# A minibinder on the strand edge of a Mycena glycoside hydrolase

The surface covered by this 79-residue minibinder centres on an exposed β-strand of a glycoside hydrolase family 81 protein from Mycena. The strand offers backbone groups for pairing and a mix of aromatic and polar side chains, with a helix and a loop nearby.

Target sequence: MRFSATLAVLASVVGFATAADNRLLYQLPSSETPVSFAVAFGNACASYAPALGAGLTFRYFQVQPGNFQGQNTETQAKIFCSFQDAAGVASLFTNEVATSVGATAL

Starting binder: ESARLRREVENVMKAAKEVLANPGMAKNVTFRGKKVKVRAHKHGFALFLFKDSLVFLPAGLTYDQLRDLLQEIFEQDDQ

This is the structural model for those sequences.
Amino acid sequence: MRFSATLAVLASVVGFATAADNRLLYQLPSSETPVSFAVAFGNACASYAPALGAGLTFRYFQVQPGNFQGQNTETQAKIFCSFQDAAGVASLFTNEVATSVGATAL
Amino acid sequence: ESARLRREVENVMKAAKEVLANPGMAKNVTFRGKKVKVRAHKHGFALFLFKDSLVFLPAGLTYDQLRDLLQEIFEQDDQ
């Protein structure tokens, strides 16, 4: 018998990660470089307690400097923080994690 | 699944295994015609992609898991 462990953390579940672009554009904190931000965001993402407490497994994160046109590489980035359940269904925590390290959604 | 895709996924997986076994090592591989640099990072591994993109993946991924993630990452870039 398979189990389904879908709980309140599914509010931001994105389908099954085919062809979709889940990266979001953020303004970096003025005190950070793209490299230092990637470290801060990545550490916060991989250790994001609400996702871990819900039994989700870290999936991956991405930080790519610049906007979707490749501009503003020192001040903006496209970012993504993803976890998965036992069935492989992805949940995104990009907004929550980005805000926790001082980035601003654009 | 094409033989080229399988070979390229296996090359990434091998590079990840090598860098996890040898802290400080970096390995360069090719995936979908693009350069990928692989380095160990806190019980997982980082991929350095074009446009200075950084991706971090956990250790212990199966072949299928790594294949699916790599395809997702590179398909996002194609958007």

The binder's fourth strand pairs with target Phe61 and Val63, while its second helix lies across target Arg59 and Tyr60 and reaches the loop around Arg23. All structures and effects on binding described here are inferred by computation, not observed. Each variant is made from, and compared with, the template, meaning the best design so far. Mutations always refer to the binder.

## E72K

Glu72, on the binder's second helix, forms a salt bridge with target Arg59 and lies against target Tyr60, to which it hydrogen-bonds. Lysine here is predicted to impair binding severely, and the starting design remains the template. The variant cannot be placed reliably on the target, so its contacts are unknown, but charge reversal probably turns attraction to the arginine into repulsion.

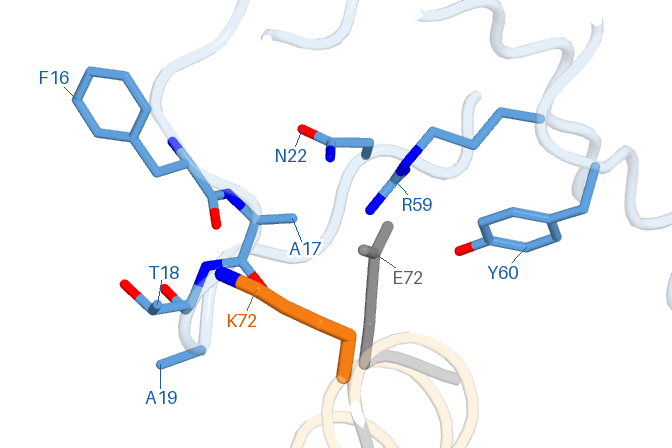
E72K, overlaid on the template's pose near target Arg59 and Tyr60, with the old side chain gray, the new one orange and target residues blue. Dashes in these pictures mark polar contacts in a single prediction; a bond that most other predictions lack is treated as absent in the text.

## D77M

Binder Asp77, late in the same helix, only grazes target Arg23 and Gln64. Methionine is predicted to improve binding greatly, and this variant becomes the template. Met77 brushes the same residues and target Gln62, too lightly to explain the gain. Removing a short carboxylate that is costly to shield from water may contribute.

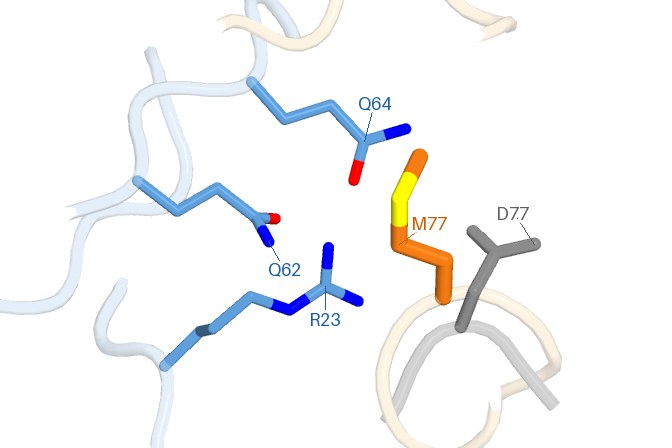
D77M beside target Arg23, Gln62 and Gln64.

## F56Y

In the binder's pairing strand, Phe56 rests against target Phe58 and Phe61 and shares a backbone hydrogen bond with the latter. The change to tyrosine is predicted to be harmless, but is not kept. Tyr56 preserves these contacts, suggesting that its hydroxyl adds little.

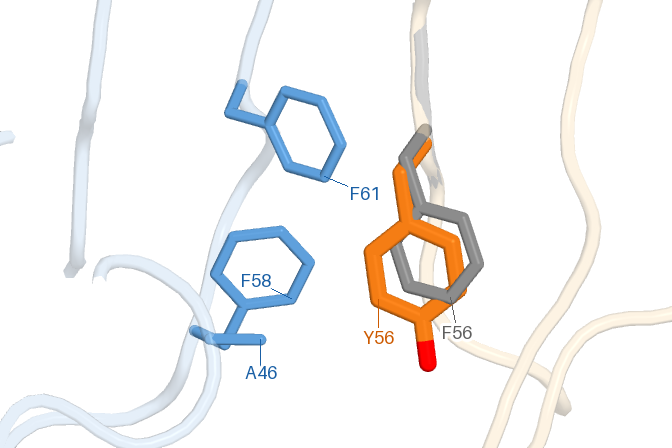
F56Y with target Ala46, Phe58 and Phe61.

## F50P/F56V

Phe50, on the binder's third strand, has only glancing contact with target Gln64, while binder Phe56 meets target Phe58 and Phe61. Replacing them with proline and valine is predicted to be very helpful, and both mutations enter the template.

Pro50 remains marginal to the interface. Val56 keeps the backbone bond and packing with target Phe61 but no longer reaches Phe58. Binder His41 now settles on target Phe61, and binder His43 hydrogen-bonds to target Asn43 and touches Ala46, although binder Lys51 stops packing against target Gln64. A smaller residue at 56 may let the histidine loop approach, but this variant cannot apportion credit between the mutations.

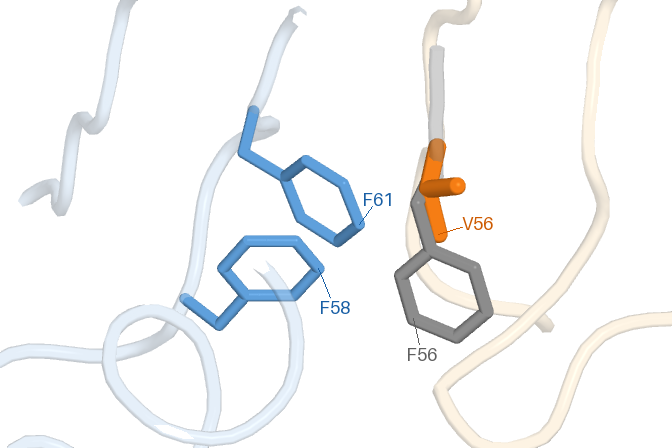
F56V next to target Phe58 and Phe61.

## H43F

Binder His43 hydrogen-bonds to Asn43 of the target helix and leans on both it and Ala46. Phenylalanine is predicted to leave binding much the same, so the template stands. The new ring keeps the packing without the hydrogen bond, which appears dispensable.

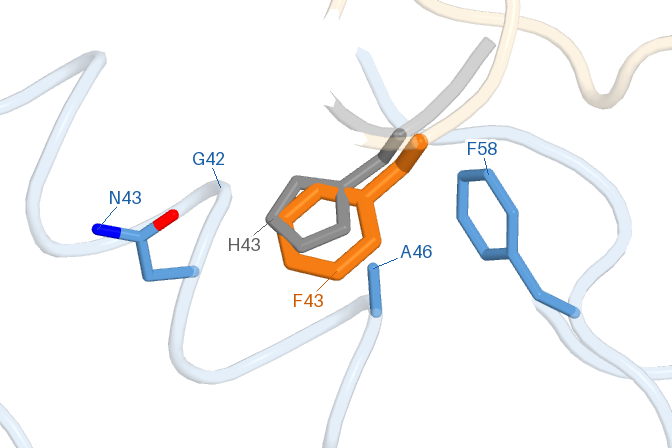
H43F facing target Gly42, Asn43 and Ala46.

## K51E

In the template, loop residue Lys51 hydrogen-bonds through its backbone to target Gln64. Reversing its charge is predicted to be neutral, and lysine stays. Glu51 makes the same bond, presumably because a main-chain contact asks little of the side chain.

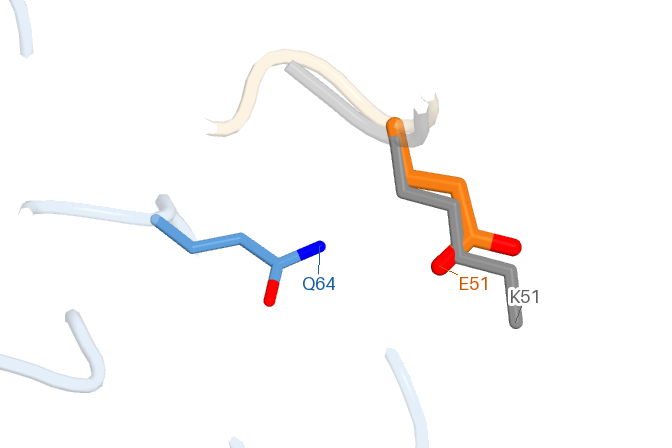
K51E near target Gln64.

## S53V/Q76H

Ser53, in the pairing strand, hydrogen-bonds to target Gln62 and touches Gln64. Gln76, on the binder's helix, hydrogen-bonds to target Ala20, Tyr60 and Gln62 and lies against Asp21 and Arg23. Together, the mutations are predicted to have little effect, and neither is adopted.

Val53 makes nonpolar contact with target Gln62 and Gln64, while His76 bonds to the backbone of target Ala20 and still touches Asp21. The lost polar contacts may be worth little in competition with water, or the valine's packing may offset them.

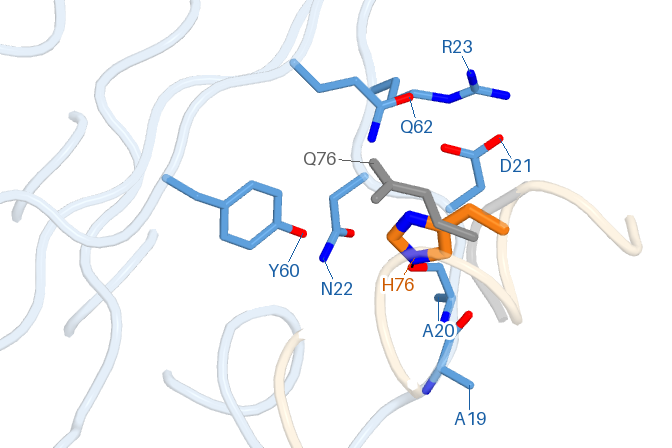
Q76H among target Ala20, Asp21, Arg23, Tyr60 and Gln62.

## S53H/L69W

Binder Ser53 engages target Gln62 and Gln64, and Leu69 of the binder's helix covers target Arg59 and Tyr60. Enlarging both is predicted to be harmless, leaving the template unchanged. His53 reproduces the serine's contacts, and Trp69 adds target Gln84 to those of leucine. Both sites seem to have spare room.

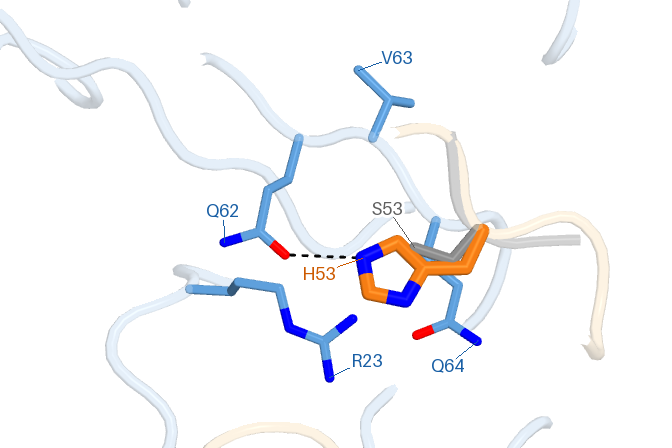
S53H alongside target Gln62, Val63 and Gln64.

## L54M

Binder Leu54 pairs through its backbone with target Val63. Methionine is predicted neither to improve nor to impair binding, and is not retained. Met54 keeps the pairing and reaches target Phe61, while binder Val55 gains contact with target Tyr60. The extra packing may be offset by the cost of ordering a flexible side chain.

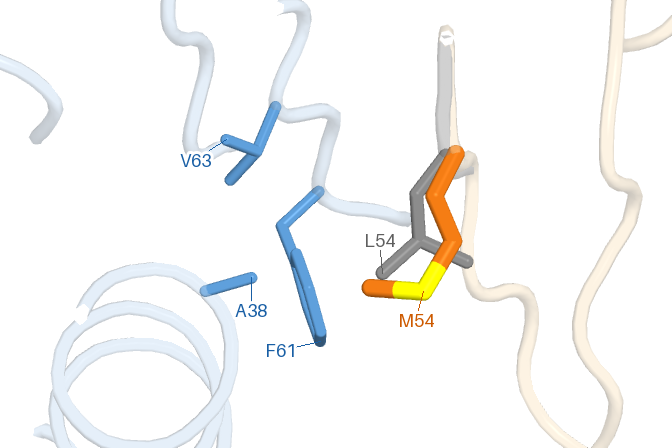
L54M with target Ala38, Phe61 and Val63.

## V56L

Binder Val56 meets target Phe61 through both backbone pairing and packing. Lengthening it to leucine is predicted to impair binding, so valine stays.

Leu56 keeps those contacts and reaches target Phe58, and binder Gln76 gains a bond to the backbone of target Asn22. However, binder His41 leaves target Phe61, and binder His43 loses its hydrogen bond to target Asn43. This resembles the arrangement with phenylalanine at 56 and suggests that bulk here holds the histidine loop away.

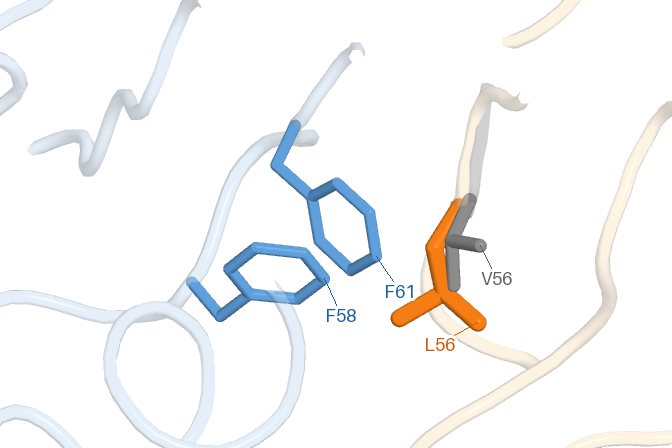
V56L beside target Phe58 and Phe61.

## K51G

Glycine removes the side chain of binder Lys51, whose backbone bonds to target Gln64. Predicted binding is essentially unchanged, as is the template. Gly51 retains the bond, further evidence that the lysine side chain contributes little.

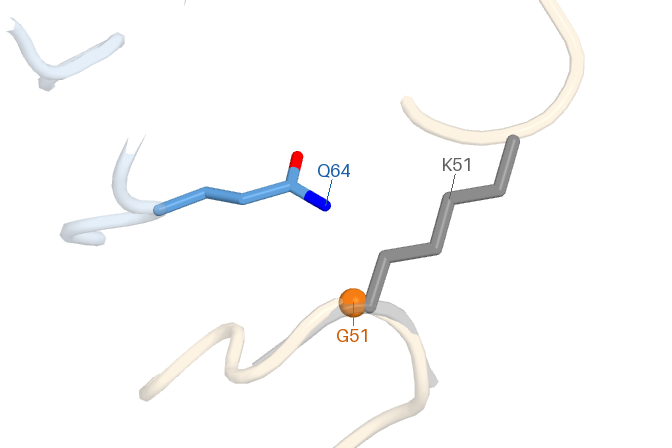
K51G next to target Gln64.

## K51H/V56I

These mutations replace binder Lys51, bonded to target Gln64, and binder Val56, seated on target Phe61. The combination is predicted to be harmful and is set aside.

His51 merely skims target Gln64 and Pro65, while Ile56 adds contact with target Phe58. The binder loses His41's packing on target Phe61, along with the hydrogen bonds from its His43 and Ser53 to target Asn43 and Gln62, respectively. The parallel with leucine points to crowding at 56, although His51 may share the responsibility.

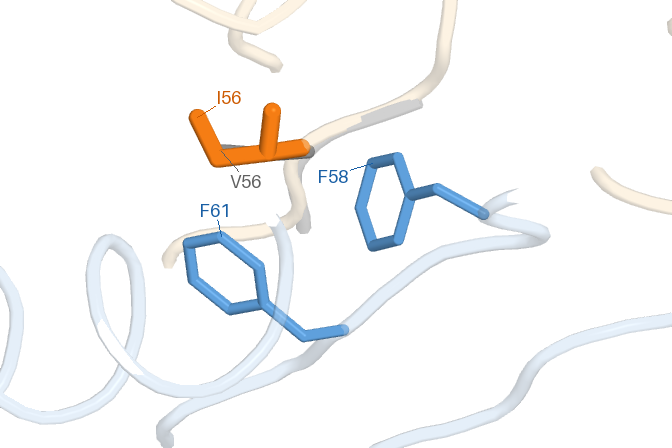
V56I with target Phe58 and Phe61.

## H43N/D52G

Binder His43 contacts target Asn43 and Ala46, and Asp52, at the start of the pairing strand, rests on target Pro65. Shrinking both is predicted to be harmless, without displacing the template. The new asparagine keeps only the contact with target Ala46, and Gly52 scarcely meets the target strand. Neither original side chain seems essential.

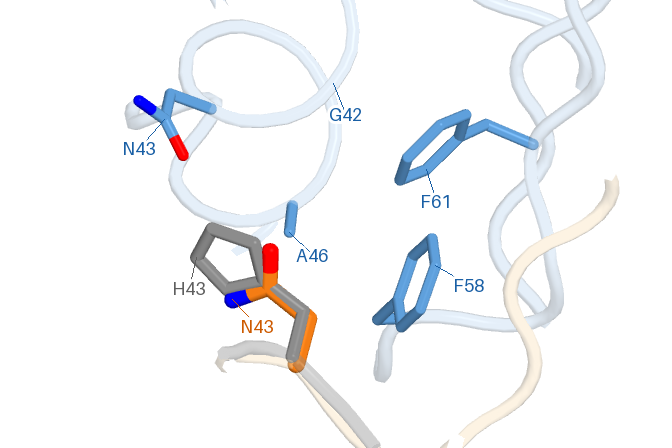
H43N opposite target Gly42, Asn43 and Ala46.

## D52W

Here binder Asp52, lying against target Pro65, becomes tryptophan. The mutation is predicted to be neutral and is not carried forward. Trp52 packs against the same proline and finds no new partner, so much of its ring probably remains in solvent.

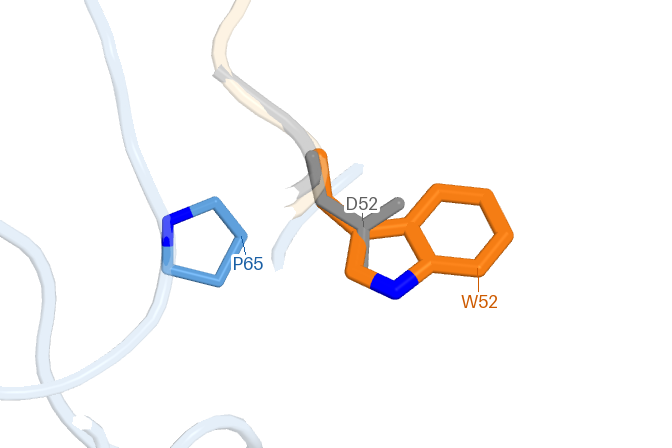
D52W at target Pro65.

## M77E

Binder Met77 lightly touches target Arg23 and Gln62 in the template. Glutamate is predicted to bind about equally well, and methionine stays.

Glu77 forms a salt bridge with target Arg23 and a hydrogen bond with Gln62, while binder Gln76 bonds to the backbone of target Asn22. Negative charge alone is therefore unlikely to explain aspartate's poorer showing. The longer glutamate may repay its loss of water by reaching partners that aspartate cannot.

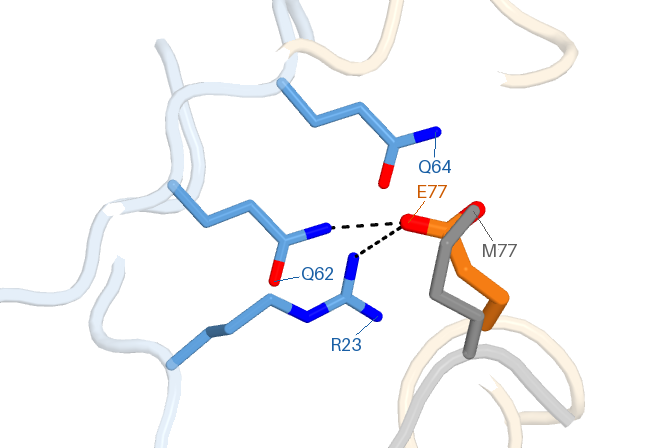
M77E among target Arg23, Gln62 and Gln64.

## H43F/L49I

Binder His43 sits on target Asn43 and Ala46, whereas Leu49, in the binder's third strand, has no consistent partner on the target. Mutating both is predicted to make little difference, and the template is retained. Phe43 again packs without the hydrogen bond, Ile49 stays out of the interface, and binder Gln76 bonds to the backbone of target Asn22. Since H43F alone is predicted to be neutral, L49I probably is too.

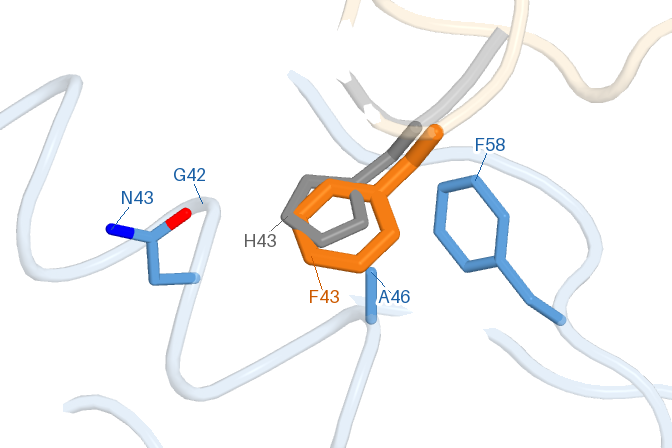
H43F near target Asn43, Ala46 and Phe58.

## L69Q

Binder Leu69 lies over target Arg59 and Tyr60. Polar glutamine is predicted to be harmless here, but is not adopted. Gln69 covers the same residues, and binder Gln76 again bonds to the backbone of target Asn22. Glutamine's methylene groups may supply all the packing this site needs.

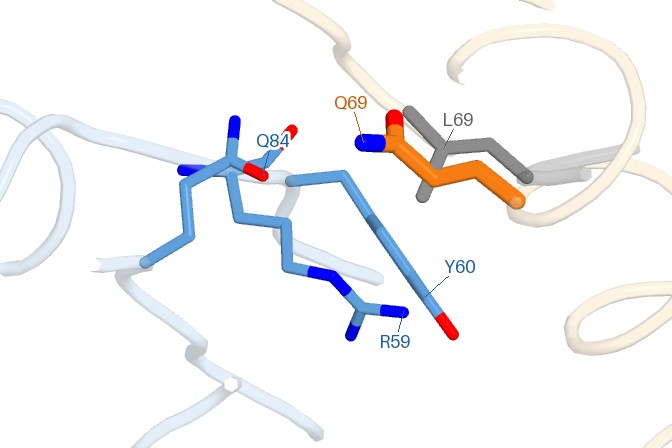
L69Q with target Arg59, Tyr60 and Gln84.

## F50P/F56V/D77M

The best design of the series carries F50P/F56V/D77M. Its interface is modelled with confidence, and it is predicted to bind far better than the starting binder.

Final sequence: ESARLRREVENVMKAAKEVLANPGMAKNVTFRGKKVKVRAHKHGFALFLPKDSLVVLPAGLTYDQLRDLLQEIFEQMDQ

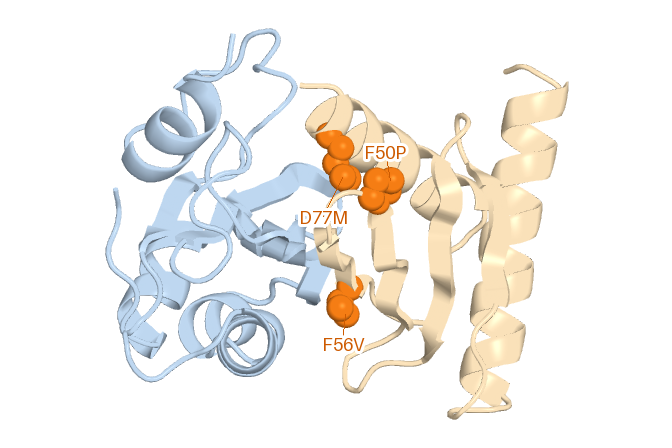
The final complex, with the target pale blue, the binder pale orange and the side chains changed by F50P/F56V/D77M as orange spheres.

## What this target wants from a binder

The predictions favor a binder strand whose positions 54 and 56 pair with target Val63 and Phe61, next to a helix that covers target Tyr60 and offers Glu72 to target Arg59. They favor compact valine at binder position 56, in the company of Pro50, with the loop bearing His41 and His43 resting on the target. At binder position 77, the longer methionine or glutamate appears preferable to aspartate.

Binder positions 43, 51, 52, 53, 54, 69 and 76 accept other side chains, some tried only in pairs, and added contacts there bring no clear predicted gain. The changes to avoid are a positive charge at 72 and extra bulk at 56, where reaching target Phe58 appears to come at the expense of the neighbouring binder loop's contacts.